# Tuning a nanobody against a Rhodococcus EVE domain protein

The starting design is a nanobody modelled against an EVE domain-containing protein from Rhodococcus sp. SBT000017.

Target: MIKCNPHKTDLAPMVASVKAHEHWCVADNYRTRLMVPGQPVLFWVSSHPRRGIWGAGTLTGTPVPGPQWKVASDIVLFDEPILASGIQSIAALSALEVFRSPQQSNPSWVDASAWAVIRQLLPSMM

Starting nanobody: DVQLQASGGGSVQAGGSLRLSCVASQNIFSFFAMGWYRQVPGSQRERVALITSRRTAYAGSVEGRFTISRDNAKNSIYLQMNNLKPEDSAVYYCRAQSFSSYWGQGTQVTVSS

Predicted complex (target, then binder):
Amino acid sequence: MIKCNPHKTDLAPMVASVKAHEHWCVADNYRTRLMVPGQPVLFWVSSHPRRGIWGAGTLTGTPVPGPQWKVASDIVLFDEPILASGIQSIAALSALEVFRSPQQSNPSWVDASAWAVIRQLLPSMM
Amino acid sequence: DVQLQASGGGSVQAGGSLRLSCVASQNIFSFFAMGWYRQVPGSQRERVALITSRRTAYAGSVEGRFTISRDNAKNSIYLQMNNLKPEDSAVYYCRAQSFSSYWGQGTQVTVSS
């Protein structure tokens, strides 16, 4: 997951364009070194009344080293977020890193079994 | 394998209209979004319009002139382009987005002054 704190990053431009920002800060750690272009990514909004998964898409680049590491992505926002309260009520998802370690820097892991469950929650162009 | 086929391009005088079509090889409900992009030689592709289940979004330069729509039964999206300007001349691409991006073949739009 790529996580957005709305106290640090304004959501309004992203909502208006139905797209998250292209570049996100990531920590210099082993999780970041596993990021490759083409990987699925979930967009998580923290510290918000509608906290949860607001969008999804794909990584478009390898993380770029620097004073603050950055990764490129192509993320579309959903019409309605998938609320954290609903996600956390699902037993298979209650131990996600976004719940266990909410202070953790980007990125957060989603293991294969949790990913399979989350995919069933994702919206479509219905 | 998702295939997108774009059509409806052509030449038109300024102030004219064109309608682009894009047909997906599978049910469009499998995507998060579809949209139209355009590119002139030497520039990056720019998003022109996007459609989701309930929302549309437009580039500022085309807002009020272009309308994106969909026909779910035909697995298709459309771009109605009205009041065309020479600046709208480009190759137009349709896109479908999920955890992968799928691109159609371009269709040329040429607007004469």

The nanobody's CDR1 loop lies along the target's C-terminal tail, around Met125, and reaches target Val76 and Phe78. CDR2 meets target Val18 and Asp79, while CDR3 pairs with target Asp74 and covers a hydrophobic patch around Trp115. Residues are numbered sequentially along each chain, not by an antibody scheme.

All structures and outcomes here are computed, and none has been tested in the laboratory. Each round alters the parent, meaning the best design so far.

## Round 1: Phe31Trp and Phe32Met

Q: In CDR1, Phe31 shares a backbone hydrogen bond with target Met125, and Phe32 rests against target Ala56, Phe78 and Leu122. What happens when they become tryptophan and methionine?

A: Predicted affinity falls, and the parent stays. The variant cannot be placed reliably on the target. Extra bulk at 31 or the missing ring at 32 could be responsible.

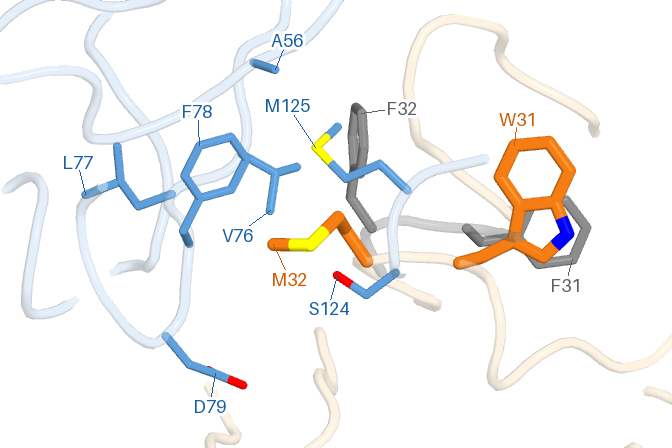
Phe31Trp and Phe32Met are shown with old side chains in gray, new ones in orange, and target residues, including Ala56, Phe78 and Met125, in blue. These views use one predicted model apiece and draw its polar contacts as dashes; the description keeps to bonds found in a majority of the models.

## Round 2: Ala57Asn and Arg95Ile

Q: Ala57 in CDR2 only grazes target Ala16, Ser17 and Val18, while Arg95 in CDR3 forms a salt bridge with target Asp74. How do asparagine and isoleucine fare?

A: The variant underperforms badly in silico and is dropped. No dependable binding geometry emerges. Isoleucine cannot form a salt bridge, which is a plausible cause, though this round does not separate the substitutions.

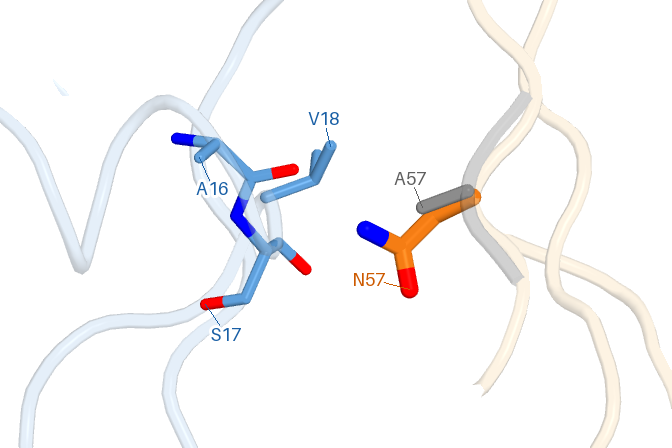
Ala57Asn is overlaid on the parent's pose beside target Ala16, Ser17 and Val18.

## Round 3: Ile51Val

Q: Ile51 in CDR2 makes marginal contact with target Met125. What does shortening it to valine do?

A: Predicted affinity is essentially unchanged, so the parent is kept. Valine also just brushes target Met125, and binder Phe29 gains a backbone hydrogen bond to that residue. The missing carbon seems to matter little.

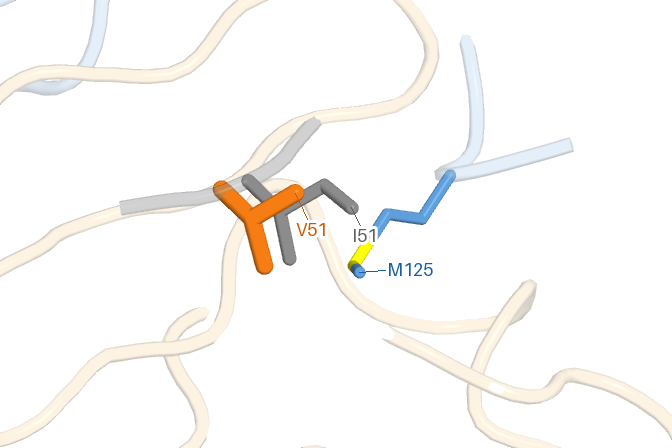
Ile51Val is shown next to target Met125.

## Round 4: Phe31Gly and Ala33Arg

Q: In CDR1, Phe31 bonds to target Met125 through its backbone, and Ala33 sits against target Val76. What follows from glycine at 31 and arginine at 33?

A: Predicted affinity decreases sharply, and the pair is discarded. The nanobody's placement becomes uncertain. Glycine may loosen the loop, or a long, charged arginine may fit poorly against the target's nonpolar valine.

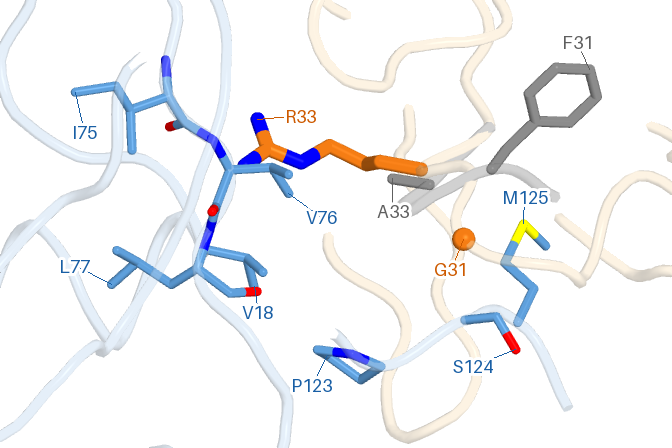
Phe31Gly and Ala33Arg are superimposed on the parent's pose near target Val18, Val76 and Met125.

## Round 5: Phe31Ile and Ala57Asn

Q: Binder Phe31 holds target Met125 backbone to backbone, and binder Ala57 skims target Ala16, Ser17 and Val18. What if they become isoleucine and asparagine?

A: Predicted affinity rises, and this becomes the parent. Ile31 keeps the backbone bond, adds one to target Ser124 and leans on target Met125. Asn57 hydrogen-bonds to the backbone of target Ala16 and contacts Ser17. Branched isoleucine may steady the loop, while the amide reaches where alanine cannot, and either could account for the gain. Asn57's presence here also points to Arg95Ile as the likelier problem in round 2.

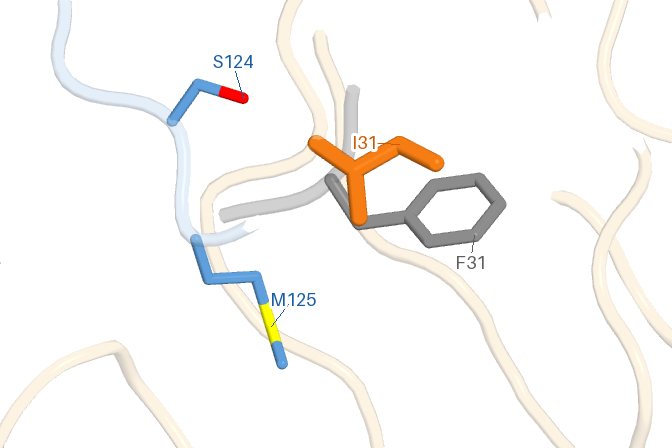
Phe31Ile is shown with target Ser124 and Met125.

## Round 6: Arg54Gln and Phe99Met

Q: Arg54 in CDR2 contacts target Asp79 and forms a salt bridge with Glu80. Phe99 in CDR3 lies against target Trp115, Arg119 and Leu122. How do glutamine and methionine compare?

A: The variant is far inferior by the score and is set aside. It has no trustworthy modelled arrangement. Glutamine lacks the charge that complements the target's acidic loop, and methionine lacks a flat ring, so both may contribute.

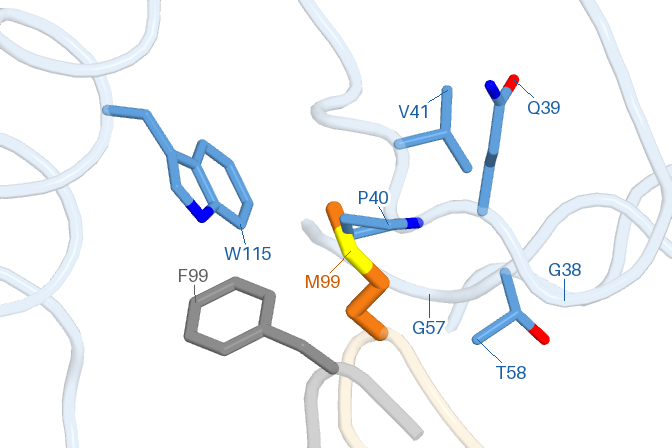
Phe99Met is overlaid on the parent's pose near target Pro40, Gly57 and Trp115.

## Round 7: Ile31Arg and Thr52Ala

Q: Binder Ile31 engages target Ser124 and Met125, and Thr52 in CDR2 hydrogen-bonds to target Asp79. What do arginine at 31 and alanine at 52 bring?

A: They are predicted to diminish binding greatly, and neither is kept. The complex is too uncertain to read contacts from. Alanine has no hydroxyl to offer the aspartate, and arginine may suit the target's methionine less than isoleucine does.

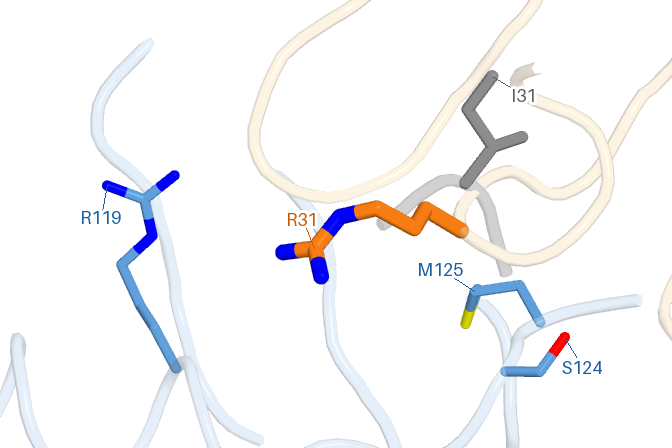
Ile31Arg is shown with target Arg119, Ser124 and Met125.

## Round 8: Phe32Lys

Q: In this parent, Phe32 nestles among target Ala56, Val76, Phe78 and Pro123. What is the effect of lysine?

A: Predicted affinity falls steeply, so Phe32 stays. No reliable placement is found. This lone substitution shows that the position matters, probably because burying a charge among nonpolar groups is costly and the ring's packing is lost.

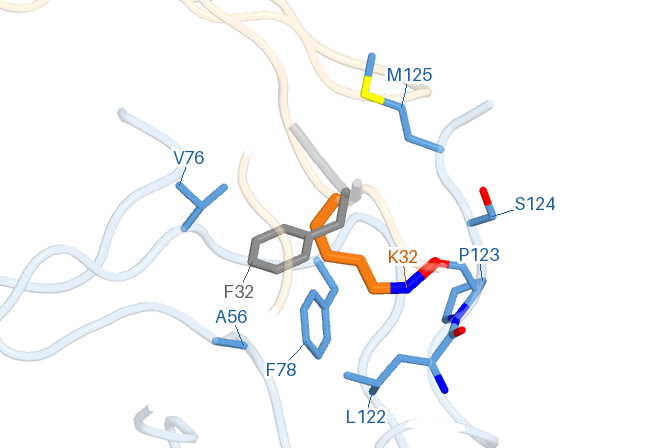
Phe32Lys is shown among target Ala56, Val76, Phe78 and Pro123.

## Round 9: Leu50Gly

Q: Leu50 in CDR2 touches target Val18 and Val76. What happens when glycine removes its side chain?

A: The variant underperforms in silico and is not kept. Gly50 makes no lasting target contact, and binder Arg47 and Asn57 lose their hydrogen bonds to the target backbone at Ser17 and Ala16. Leucine probably helps seat this whole side of the nanobody.

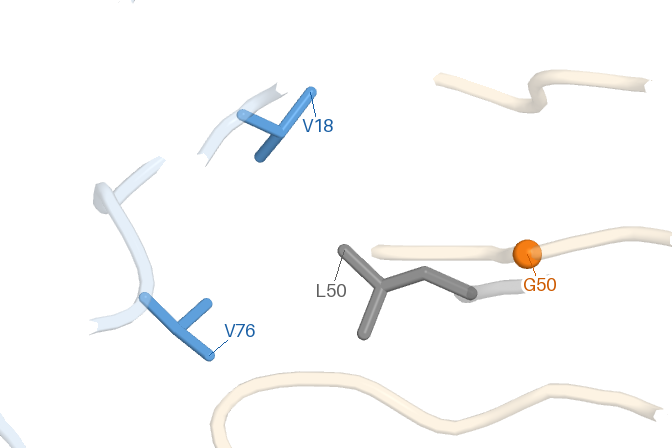
Leu50Gly is shown facing target Val18 and Val76.

## Round 10: Ile31Ser and Phe32Leu

Q: Binder Ile31 lies along target Ser124 and Met125, and binder Phe32 meets target Ala56, Val76, Phe78 and Pro123. How do serine and leucine perform?

A: Predicted affinity decreases, leaving the parent in place. Ser31 retains only the backbone bond to target Met125. Leu32 loses target Val76 but keeps its other neighbours. Both smaller side chains appear to cover less nonpolar surface, though their effects cannot be separated.

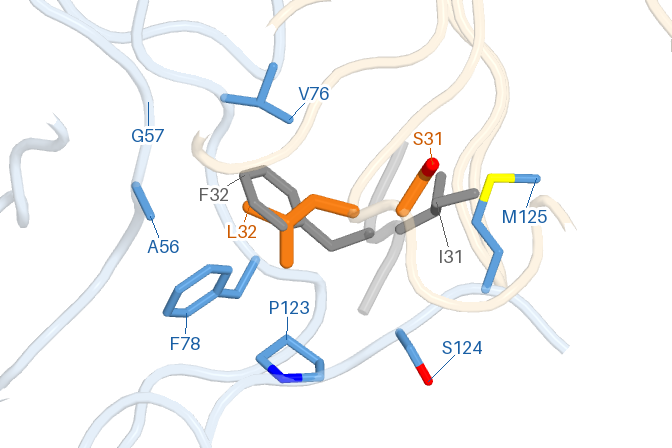
Ile31Ser and Phe32Leu are shown with target Val76, Phe78, Ser124 and Met125.

## Round 11: Thr52Ile and Asn57Gly

Q: In CDR2, Thr52 hydrogen-bonds to target Asp79, and Asn57 engages target Ala16 and Ser17. What comes of isoleucine at 52 and glycine at 57?

A: By the score, the result is greatly inferior, and it is dropped. Ile52 presses against target Val18 and Asp79 without the hydrogen bond, while Gly57 has no stable contact. Added nonpolar contact apparently does not make up for the lost polar bonds.

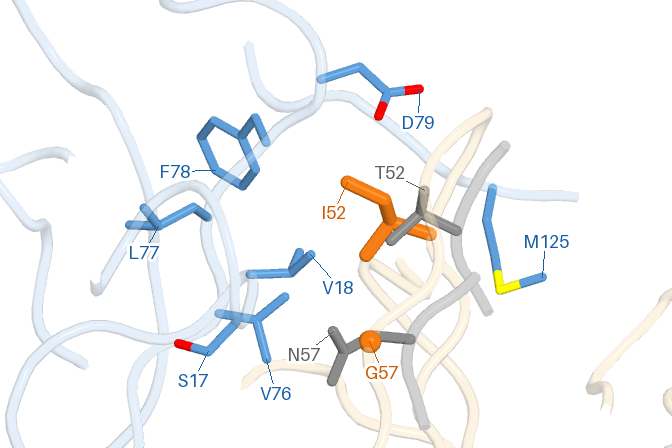
Thr52Ile and Asn57Gly are shown near target Ser17, Val18 and Asp79.

## Round 12: Ile31Phe and Asn57Gly

Q: Binder Ile31 contacts target Ser124 and Met125, and binder Asn57 contacts target Ala16 and Ser17. What if 31 returns to phenylalanine and 57 becomes glycine?

A: Predicted affinity falls a long way, and the parent stands. Phe31 keeps just the backbone bond to target Met125, Gly57 has no steady partner, and binder Arg54 loses its salt bridge to target Glu80. The variant is simply the starting design with glycine for Ala57, so the large drop suggests that glycine itself is costly here, perhaps through added flexibility.

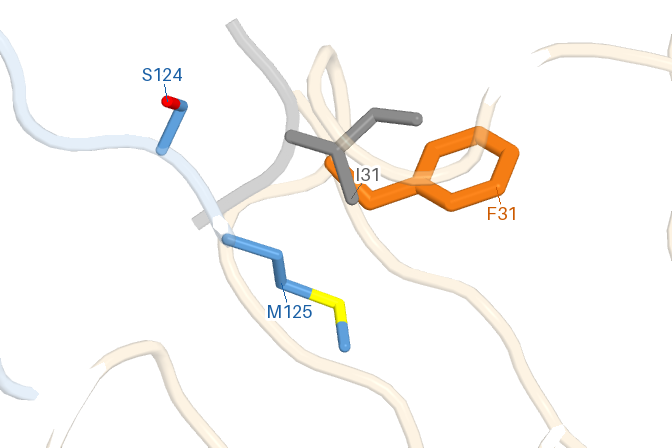
Ile31Phe is shown beside target Ser124 and Met125.

## Round 13: Leu50Phe and Phe99Ser

Q: Binder Leu50 rests on target Val18 and Val76, and binder Phe99 on target Trp115, Arg119 and Leu122. How does the design respond to phenylalanine at 50 and serine at 99?

A: It underperforms severely in silico and is discarded. No convincing binding mode appears. Serine likely leaves the hydrophobic patch uncovered, and a ring at 50 may crowd the target's valines.

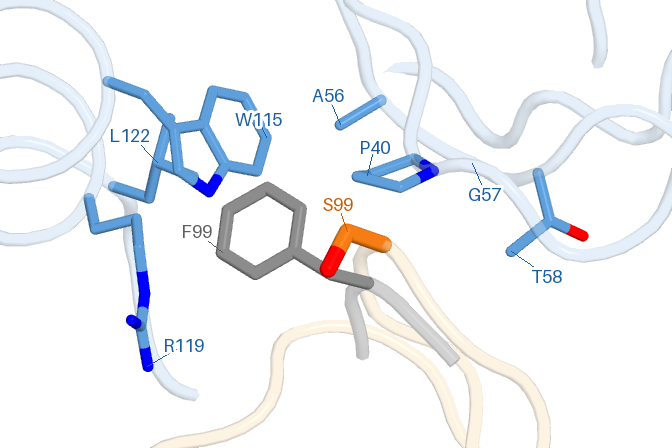
Phe99Ser is superimposed on the parent's pose near target Pro40, Trp115 and Leu122.

## Round 14: Met34Phe

Q: Met34 in CDR1 contacts target Met125 and Met126. What difference does phenylalanine make?

A: Predicted affinity holds about level, and Met34 is retained. Phe34 touches the same methionines. Binder Ala24 gains contact with target Met126, while binder Ile31 and Ser53 stop packing against target Met125, so gains and losses may cancel.

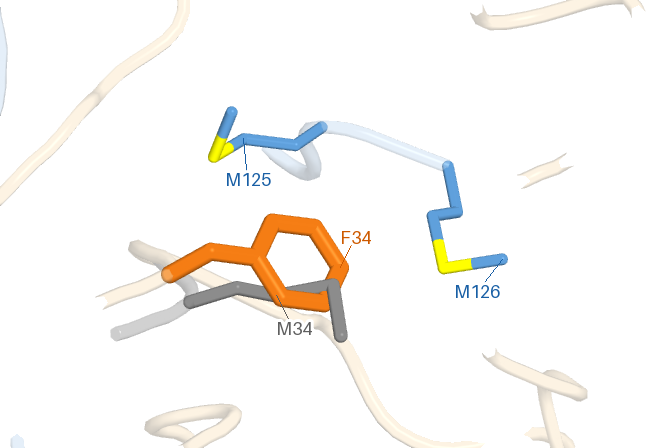
Met34Phe is shown with target Met125 and Met126.

## Round 15: Ser30Arg and Ser53Thr

Q: Ser30 in CDR1 hardly reaches target Leu122, Pro123 and Ser124, while Ser53 in CDR2 touches target Met125. What do arginine and threonine do?

A: Together they are predicted to boost binding, and both pass into the parent. Arg30 hydrogen-bonds to the backbone of target Gln120 and Leu122 and lies against the latter. Thr53 still touches target Met125 and bonds through its backbone to target Asp79. Arginine's length probably lets it reach free carbonyls at the end of a target helix, though threonine may share the credit.

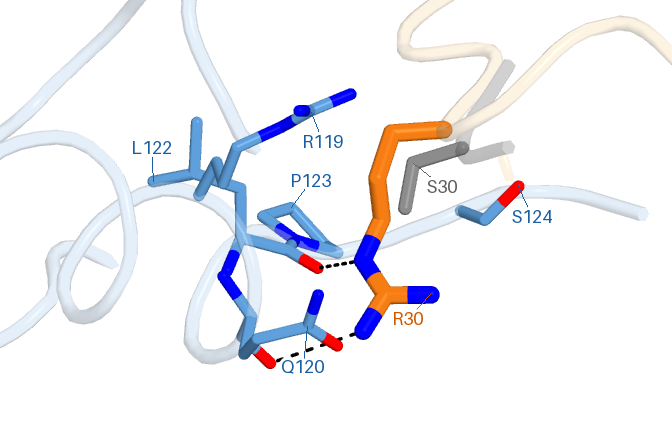
Ser30Arg is shown near target Gln120, Leu122 and Pro123.

## Round 16: Ala33Gln and Phe99Tyr

Q: Binder Ala33 meets target Val76, and binder Phe99 now covers target Pro40, Trp115, Arg119 and Leu122. How do glutamine and tyrosine fare?

A: The variant is inferior by the score and is not carried forward. Gln33 still touches target Val76, while Tyr99 loses target Pro40 and binder Ile31 loses its bond to target Ser124. Each substitution brings a polar group to a largely nonpolar surface, which may explain the decline.

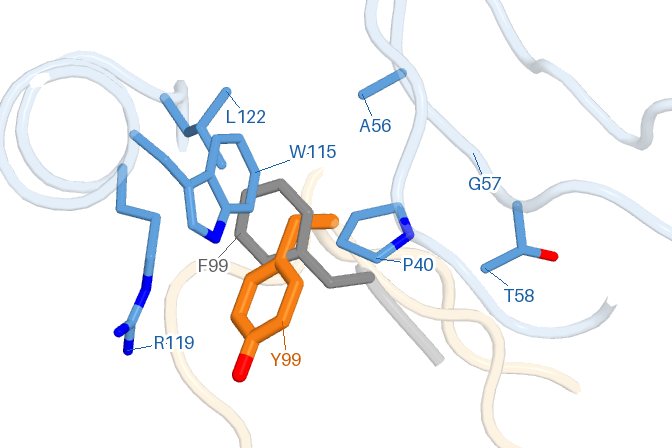
Phe99Tyr is shown among target Pro40, Trp115, Arg119 and Leu122.

## Round 17: Ala33Val

Q: Ala33 in CDR1 offers its methyl group to target Val76. What happens with valine?

A: Predicted affinity increases, making this the new parent. Val33 spans target Val18 and Val76. Binder Arg55 gains hydrogen bonds to the backbone of target Leu77 and Phe78, although binder Arg47 loses its bond to target Ser17. Valine seems to fill a small hydrophobic space for which arginine and glutamine may be too long and polar.

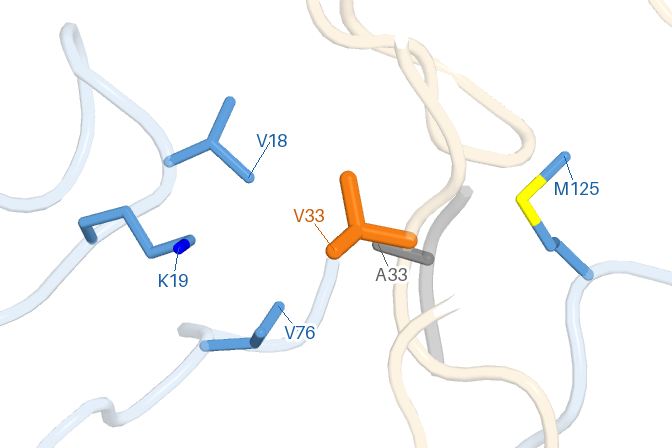
Ala33Val is shown with target Val18, Lys19, Val76 and Met125.

## The final design and what the target wants

The best design comes from round 17 and carries Ser30Arg, Phe31Ile, Ala33Val, Ser53Thr and Ala57Asn. It far outperforms the starting nanobody in silico, and its interface is predicted with confidence.

Final nanobody: DVQLQASGGGSVQAGGSLRLSCVASQNIFRIFVMGWYRQVPGSQRERVALITTRRTNYAGSVEGRFTISRDNAKNSIYLQMNNLKPEDSAVYYCRAQSFSSYWGQGTQVTVSS

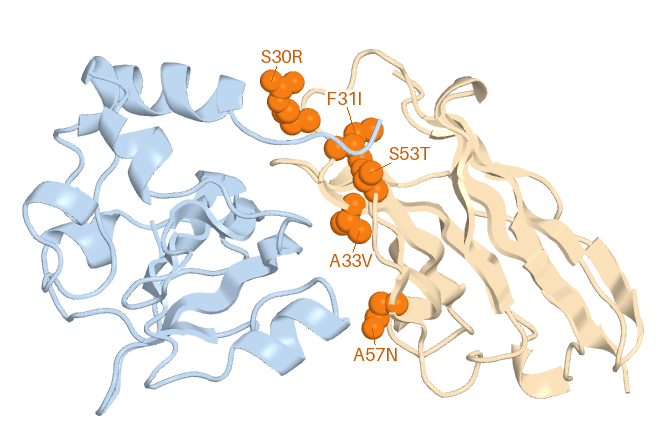
The whole final complex shows the target in pale blue, the nanobody in pale orange, and side chains that differ from the start as orange spheres.

The predictions favor a closely fitted hydrophobic centre. On the binder, that means isoleucine at 31 against target Met125, phenylalanine at 32 against target Val76 and Phe78, valine at 33 between target Val18 and Val76, a supporting leucine at 50, and phenylalanine at 99 beside target Trp115. Binder positions 34 and 51 tolerate the hydrophobic replacements tried, without benefit.

Around this centre, they favor polar binder residues matched to specific partners: Arg30 and Asn57 for exposed target backbone, Thr52 and the backbone of Thr53 for target Asp79, and Arg54, Arg55 and Arg95 for target Glu80, Asp79 and Asp74, respectively.

The clearest things to avoid in the binder are lysine at 32 and glycine at 50, each tested alone. Paired substitutions also argue, less decisively, against glycine at 57, long polar side chains at 33, replacing Phe99, and removing the hydroxyl or positive charges that face the target's acidic residues.